# Substitutions in a minibinder against a chorismate mutase domain-containing protein

The target was a chorismate mutase domain-containing protein from Nanoarchaeota.

Target sequence: MKSIKDIKDKILKHDKKVNEQEIEILNNIKGEIERFKEKLNEIMDYIKYLEDFNIYEIYKKPRLKEEEIEILYNLYMKYRELSESFSNLYEKILRYYKTVKREII

Starting binder sequence: KSSSSSSSEKKEVLLIAFSIVYSELNEDNDNDEAIEAYELLKELSEKSDDEDEIFNLMLPFFIAAYSGDKELIKKVKSSIEKISKKLS

The predicted pose of the binder on its target:
């Protein structure tokens, strides 16, 4: 049985048996989860650093200062890093999903 | 043996990834707005066949939920509701 819940449980809890074939794949997924958390912390730290700005309102202004343009660019770059990290996690989970679904023996 | 993939398979994997990250980031559930936004986004993910749209909502949701900023969470929830109503 290869339900979504079963796959999620193996990734999050390791509450069931994890054979040797799965260990490397699951460790790679765990590594990508930690990387995503790192990227999330980076963007959150930057947002907290910008506490004096209403950053979700900056883009609505008809004219932006050079400093505000740099802020939007930096936010965009950090967001792209977060997006790439999630995509990597997704690809690793997709690989695991296909491995579980293609169990031949 | 098989090398085929499908959009249904990709959507299932997207939902798995979304659920895993949410579980890792949110150990407390005392923020009702975040819980509601998560459930709406999960429901939208099941209905929508636009994976990029779902992906572009997930990241702002994770940022808002992880921040604990209730105003950001409300804004993200409102965005999800808007898109969900268009699909209904």
């Amino acid at each position: 049985m290869k339900s979504i819940k079963d796959i999620k449980d193996k990734i999050l809890k390791h509450d069931k048996k994890v054979n040797e074939q799965e260990i490397e794949i699951l460790n790679n997924i765990k590594g990508e989860i930690e990387r995503f958390k790192e990227k999330l912390n980076e963007i959150m730290d930057y947002i907290k650093y910008l506490e004096d700005f209403n950053i979700y309102e900056i883009y609505k202004k008809p004219r932006l200062k050079e400093e505000e343009i740099e802020i939007l660019y930096n936010l965009y770059m950090k967001y792209r890093e977060l997006s790439e990290s999630f995509s990597n996690l997704y690809e690793k989970i997709l690989r695991y999903y296909k491995t579980v679904k293609r169990e031949i023996i | 043996k098989s090398s085929s993939s499908s959009s249904s398979e990709k959507k299932e994997v997207l939902l798995i990834a979304f659920s895993i990250v949410y579980s890792e980031l949110n150990e407390d559930n005392d923020n009702d707005e975040a819980i509601e936004a998560y459930e709406l986004l999960k429901e939208l993910s099941e209905k929508s066949d636009d994976e990029d749209e779902i992906f572009n909502l997930m990241l702002p949701f994770f940022i808002a939920a992880y921040s604990g900023d209730k105003e950001l969470i409300k804004k993200v929830k409102s965005s999800i509701e808007k898109i969900s109503k268009k699909l209904s």

All structures and outcomes here were predicted by a model rather than measured, and real binding may differ.

## Trial 1: S4Q/K10L/I20L

S4Q/K10L/I20L was inferior by the score to the starting design, the first incumbent. In the binder's first helix, L20 traded target I33 for K8, while L10 kept a backbone hydrogen bond to target Y90 and added packing against L94. Loop position 4 never engaged steadily. Binder E12 and E24 lost packing against target I4 and L12, respectively, suggesting a less snugly seated helix.

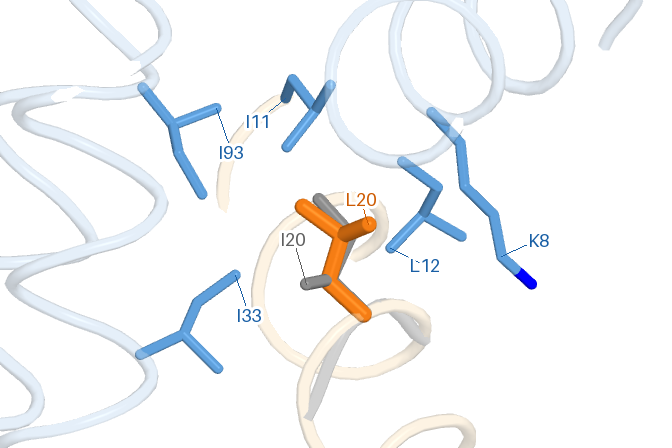
I20L, with the old side chain gray, the new one orange and target K8, I11, L12, I33 and I93 blue. In every panel, a dashed line is a polar contact in that particular model; only those that persist from model to model count as bonds in the text.

## Trial 2: E24D/F55Y/Y66F

E24D/F55Y/Y66F also proved inferior by the score. The shorter binder D24 kept its salt bridge to target K37 but no longer reached L12 or I33. In the binder's third helix, Y55 gained hydrogen bonds to target S83 and S87, whereas F66 lost the hydrogen bond to target N41 and contact with M44. The losses may have outweighed the new polar bonds.

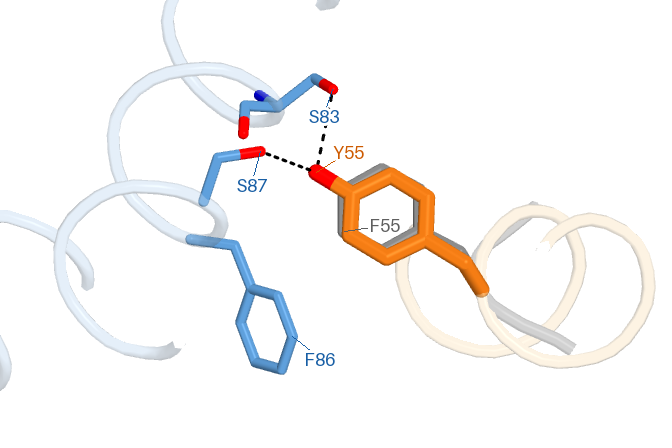
F55Y beside target S83, F86 and S87.

## Trial 3: A17I/F18Y

By the score, A17I/F18Y was far inferior. Binder A17 had rested against target F86, which binder F18 only grazed. The variant could not be placed reliably on the target, so its contacts were unknown. Crowding by either larger side chain was one possible cause.

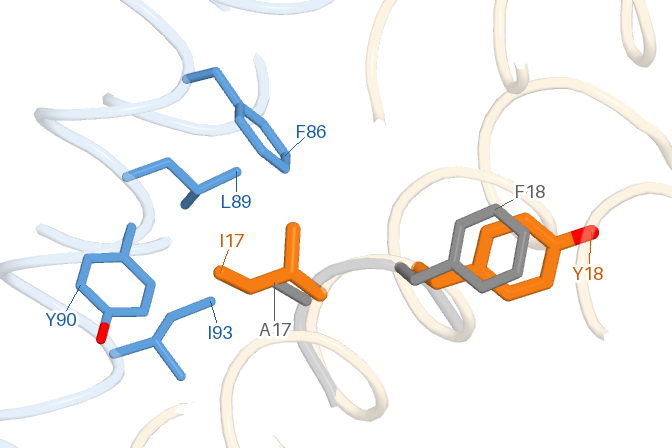
A17I/F18Y with target F86, L89, Y90 and I93.

## Trial 4: S23E/I83A

S23E/I83A was superior by the score and became the incumbent. Binder S23, in the first helix, had scarcely reached target K8 and L12. The longer, negatively charged glutamate formed a salt bridge with that lysine and packed against the leucine, although binder I16 lost target I7 and I93. Position 83, in the fourth helix, made no lasting contact. The salt bridge was a plausible cause, but neither substitution was tested alone.

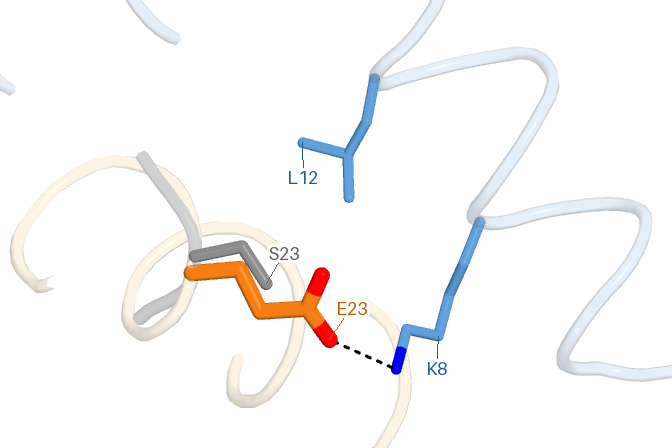
S23E beside target K8 and L12.

## Trial 5: L14I/I63T

L14I/I63T gave a design far inferior by the score. Binder I63 had packed among target L40, I43, Y79 and L82, a hydrophobic patch that the smaller, polar threonine hardly engaged. Binder I14 kept target Y90 but lost F86. Nonpolar packing thus receded on both contacting helices, which probably accounted for the decline.

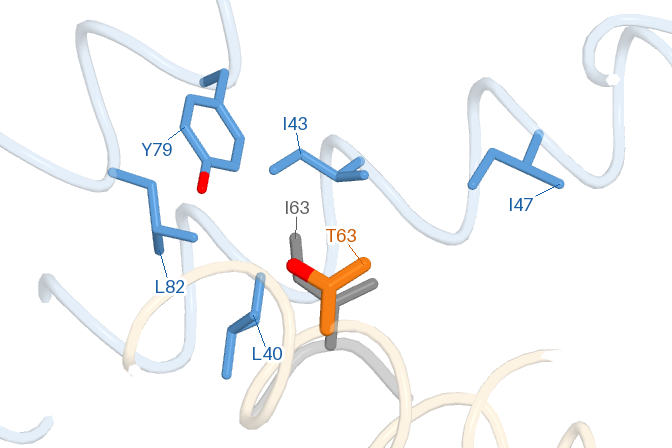
I63T among target L40, I43, I47, Y79 and L82.

## Trial 6: F18Y/L59A/P60F

The F18Y/L59A/P60F variant was far inferior by the score, and no dependable arrangement of the complex emerged. Binder L59 had contacted target F36, Y79, L82 and S83, and binder P60 had leaned on target Y79. Alanine might have left a cavity while phenylalanine crowded its surroundings. However, F18Y was shared with the similarly unplaced variant of trial 3 and remained a suspect.

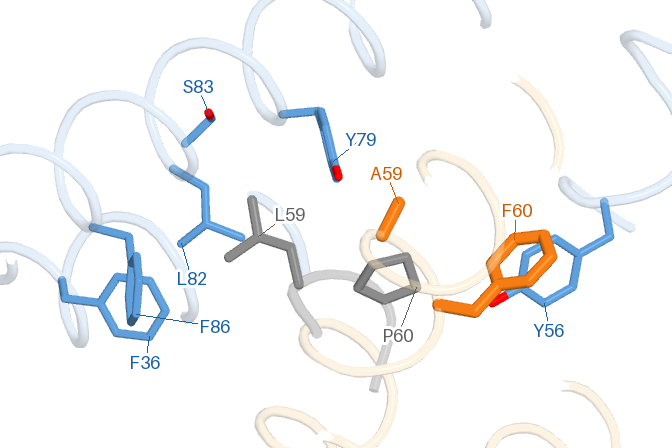
L59A/P60F superimposed on the earlier design's pose, with target F36, Y56, Y79, L82, S83 and F86.

## Trial 7: E23S/F55K

E23S/F55K was roughly level by the score, and the incumbent stayed. Binder S23 replaced the salt bridge to target K8 with a hydrogen bond. Binder K55 exchanged packing against target S83 and F86 for hydrogen bonds to S83 and S87, while binder I16 regained target I7 and I93. Gains and losses may have cancelled.

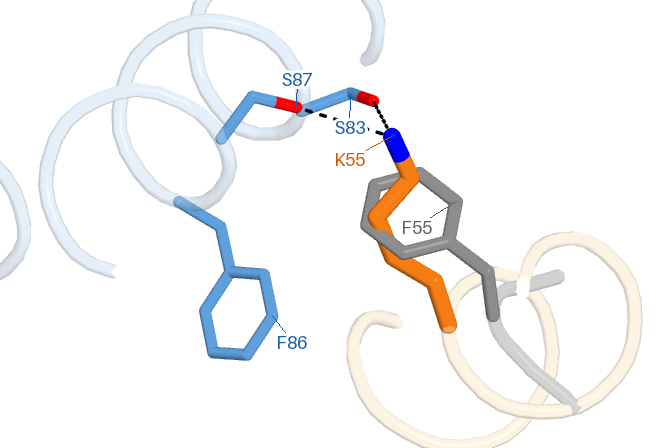
F55K beside target S83, F86 and S87.

## Trial 8: K10R/M58Q/Y66A

K10R/M58Q/Y66A was superior by the score, and all three substitutions were carried forward. Binder A66 still touched target L40 and M44 but gave up N41. Binder R10 lost the backbone hydrogen bond to target Y90, and binder Q58 largely withdrew from target F86. Elsewhere, binder S4 gained a backbone hydrogen bond to target K98, and binder I16 recovered target I93. Contacts at the substituted positions did not explain the improvement.

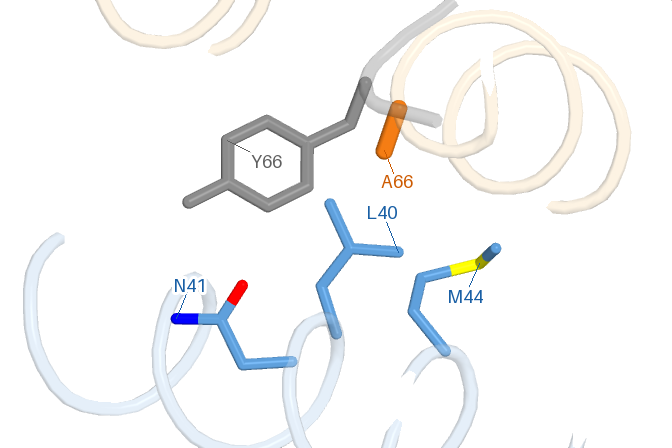
Y66A near target L40, N41 and M44.

## Trial 9: E9R/L14M

Against the new incumbent, E9R/L14M was far inferior by the score. Binder R9 extended its packing from target Y97 to L94 and K98, but brought a positive charge close to that lysine, which lost its hydrogen bonds to binder S3 and S4. Binder M14 touched target Y90 as leucine had. Repulsion was a reasonable explanation, though methionine could have contributed.

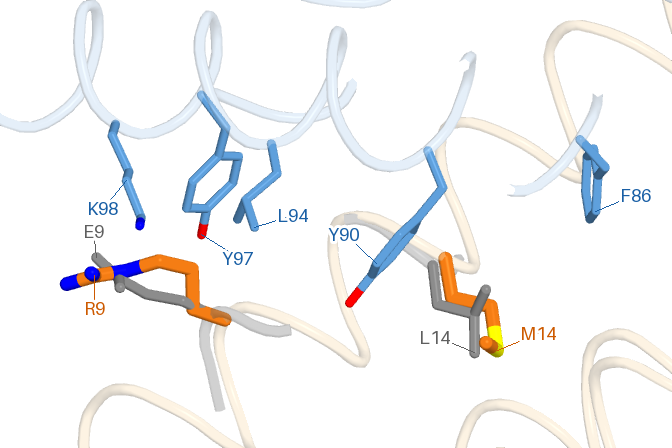
E9R/L14M with target F86, Y90, L94, Y97 and K98.

## Trial 10: S5T/A17T

S5T/A17T left the score essentially unchanged and was not adopted. Binder T17 reached beyond target F86 to L89, Y90 and I93, so a modest enlargement appeared tolerable. In the binder's opening loop, T5 gained a hydrogen bond to target K98 as binder S3 and S4 lost theirs. Broader contact brought no clear benefit.

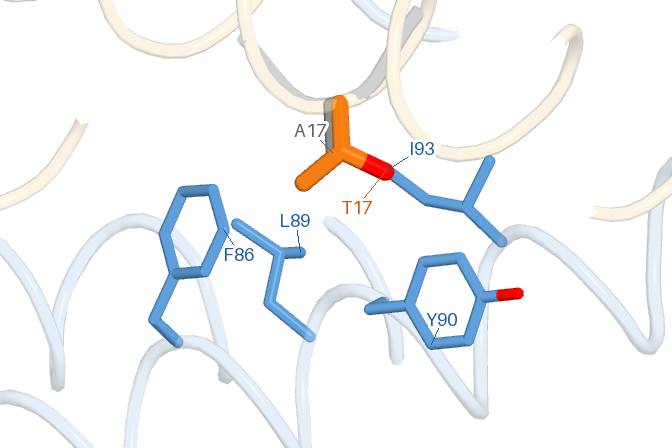
A17T among target F86, L89, Y90 and I93.

## Trial 11: L25W/L59N/D69Y

With L25W/L59N/D69Y, the design was far inferior by the score. Binder N59 hydrogen-bonded to target S83 and kept Y79, but lost F36, L82 and F86. Binder W25 retained target L40, and binder Y69, in a loop, settled against target Y56. A polar amide in a largely hydrophobic site seemed the likeliest liability, since such groups are costly to remove from water.

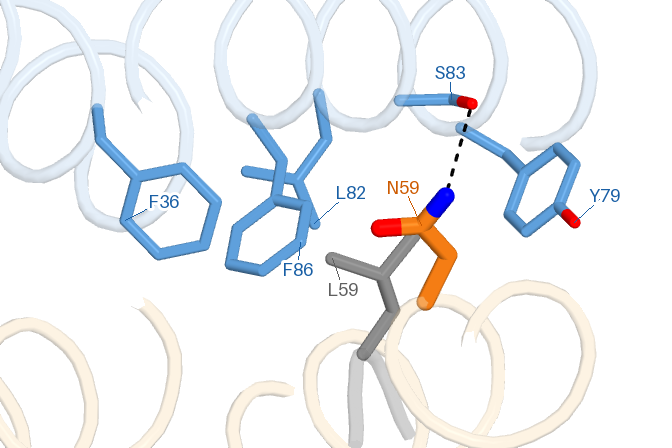
L59N among target F36, Y79, L82, S83 and F86.

## Trial 12: E24D/D69N

E24D/D69N was comparable by the score and did not displace the incumbent. As in trial 2, binder D24 lost target L12 and I33 while staying paired with K37 and near the like-charged E34. Binder position 69 still only brushed target Y56. The glutamate's extra packing therefore appeared dispensable in this background.

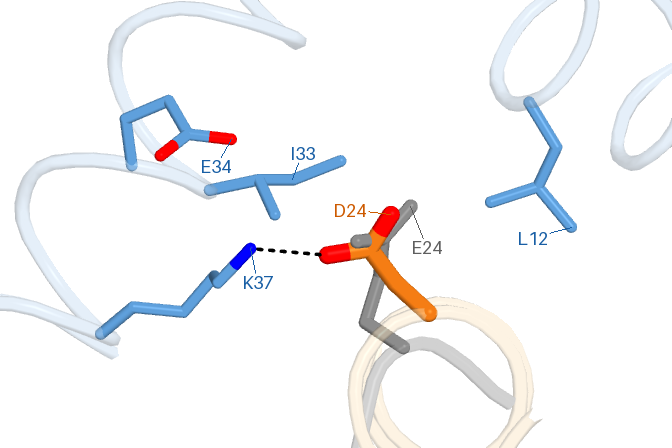
E24D near target L12, I33, E34 and K37.

## Trial 13: V13A/F55M

V13A/F55M emerged superior by the score and became the incumbent. Binder A13 kept target Y90, I93 and L94 but released Y97, while the flexible binder M55 kept target F86 and exchanged S83 for S87. Binder E9 gained a salt bridge to target R102, and binder R10 gained a backbone hydrogen bond to target Y90 and packing against L94. Alanine may have let the first helix settle closer, although its effect was not separated from methionine's.

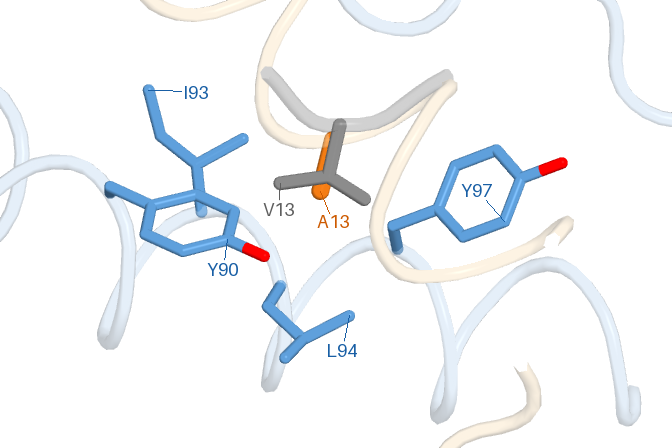
V13A facing target Y90, I93, L94 and Y97.

## Trial 14: A13I/L14V

By the score, A13I/L14V was far inferior. The bulkier binder I13 reached target Y97, while the shorter binder V14 lost target F86. The contacts just gained by binder E9 and R10 disappeared, consistent with bulk at position 13 holding the helix away, though reduced packing at position 14 could also have mattered.

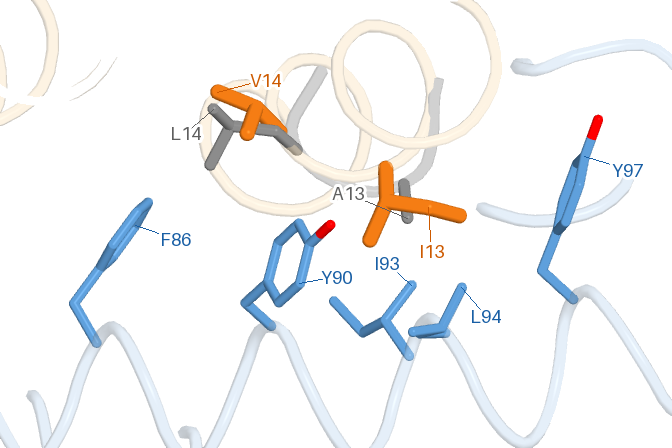
A13I/L14V with target F86, Y90, I93, L94 and Y97.

## Trial 15: L14A/L59F

L14A/L59F was inferior by the score. Binder F59 touched the same target residues as leucine, but binder A14 lost target F86. Binder R10 and A17 also lost their interactions with target Y90. These changes pointed toward the truncation at position 14, without excluding an awkward fit of the aromatic ring.

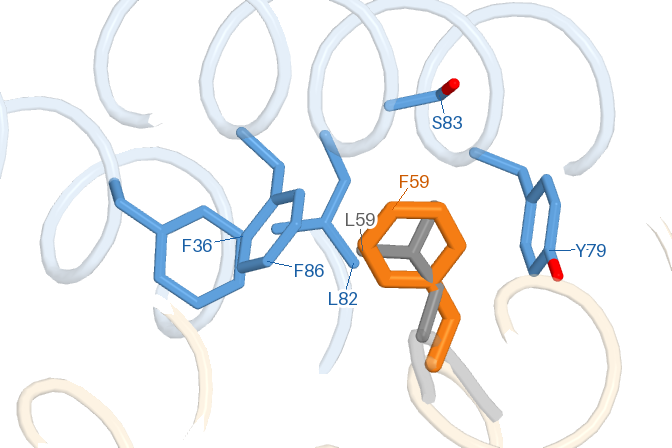
L59F among target F36, Y79, L82, S83 and F86.

## Trial 16: R10K/A13V/E23S

R10K/A13V/E23S, which restored three starting residues, proved inferior by the score. Binder V13 again touched target Y97, while binder K10 lost the backbone hydrogen bond to target Y90 and packing against L94. Binder S23 offered target K8 a hydrogen bond in place of a salt bridge. The result supported the incumbent's three residues as a group.

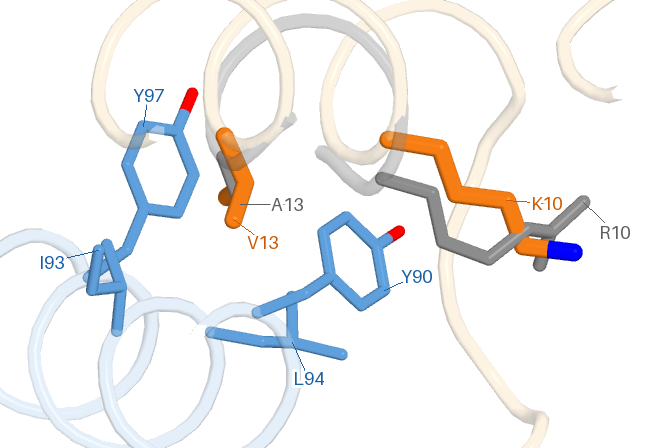
R10K/A13V with target Y90, I93, L94 and Y97.

## Trial 17: E12R/A13P/V21I

The E12R/A13P/V21I variant was far inferior by the score. Binder R12 lost packing against target I4 and the hydrogen bond to Y97, and binder E9 lost its salt bridge to target R102. Binder P13 added target Y97, and binder I21 added target L89. Proline lacks the amide hydrogen needed for helical hydrogen bonding, so it may have distorted the first helix.

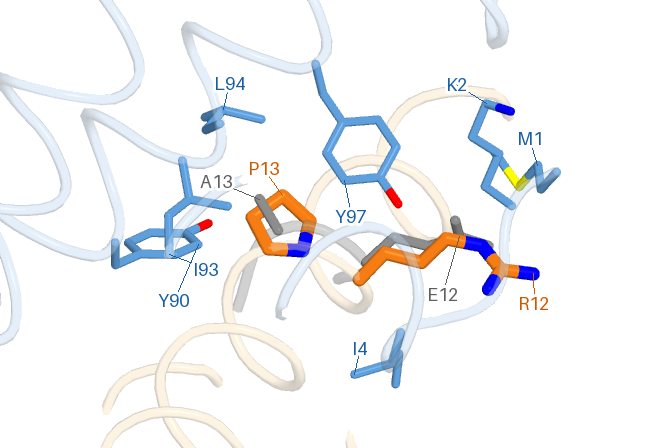
E12R/A13P near target I4, Y90, I93, L94 and Y97.

## Trial 18: L14Y/L59I

L14Y/L59I came out inferior by the score. Binder I59 retained target Y79, L82 and S83 but lost F36 and F86, suggesting that branching mattered as well as hydrophobicity. Binder Y14 kept target F86 and Y90, yet binder E51 lost its hydrogen bond and packing with target Y90, perhaps displaced by the larger ring.

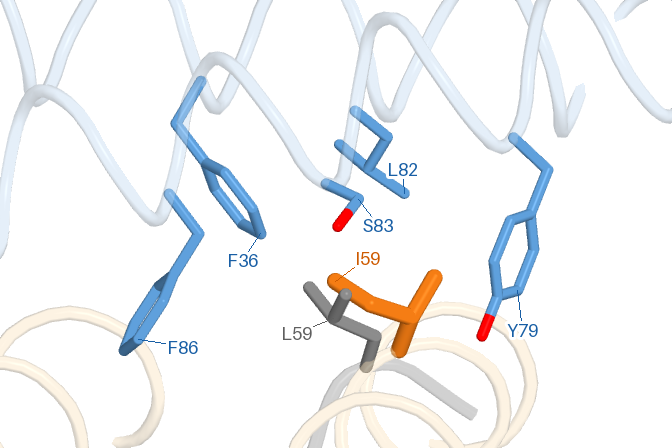
L59I among target F36, Y79, L82, S83 and F86.

## Trial 19: S19D/A66V

S19D/A66V was about equal by the score, leaving the incumbent in place. Binder D19 replaced serine's hydrogen bond and packing at target K8 with a salt bridge, and binder V66 touched target L40 as alanine had. Because binder E23 already paired with that lysine, another carboxylate may have had little to add.

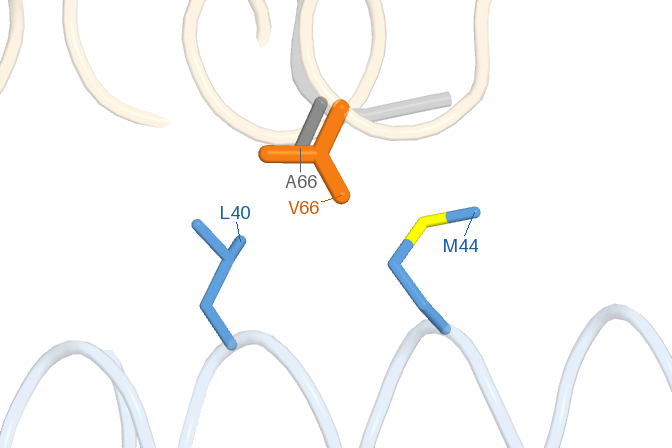
A66V beside target L40 and M44.

## The resulting design: K10R/V13A/S23E/F55M/M58Q/Y66A/I83A

The best design was the incumbent from trial 13, which also carried the substitutions of trials 4 and 8. It was far superior to the start by the score, and its interface was predicted with confidence.

Final binder sequence: KSSSSSSSERKEALLIAFSIVYEELNEDNDNDEAIEAYELLKELSEKSDDEDEIMNLQLPFFIAAASGDKELIKKVKSSIEKASKKLS

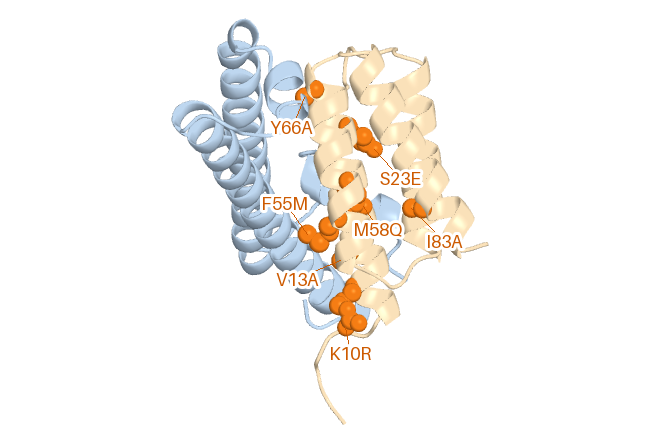
The whole final complex, with the target pale blue, the binder pale orange and side chains that differ from the start as orange spheres.

The predictions favored a hydrophobic core carried by the binder's first and third helices. Binder L14 lay against target F86 and Y90, binder I20 against target I11, L12 and I33, and binder L59 and I63 together covered target F36, I43, Y79, L82 and F86. Every trial that replaced one of these binder residues was inferior, even with a close isomer, though always alongside other substitutions. Small side chains suited the positions facing target Y90: alanine at binder position 13, and alanine or threonine at 17. Positions 55 and 66 did not need aromatic rings, and methionine and alanine served there.

Around this core, the predictions favored acidic binder residues at 9, 23 and 24, opposite target R102, K8 and K37, respectively, along with binder R10 at target Y90 and binder E12 hydrogen-bonded to target Y97. For predicted binding, the changes to avoid were polar or shortened side chains at binder positions 59 and 63, bulk or proline at 13, positive charge at 9 or 12, and possibly tyrosine at 18.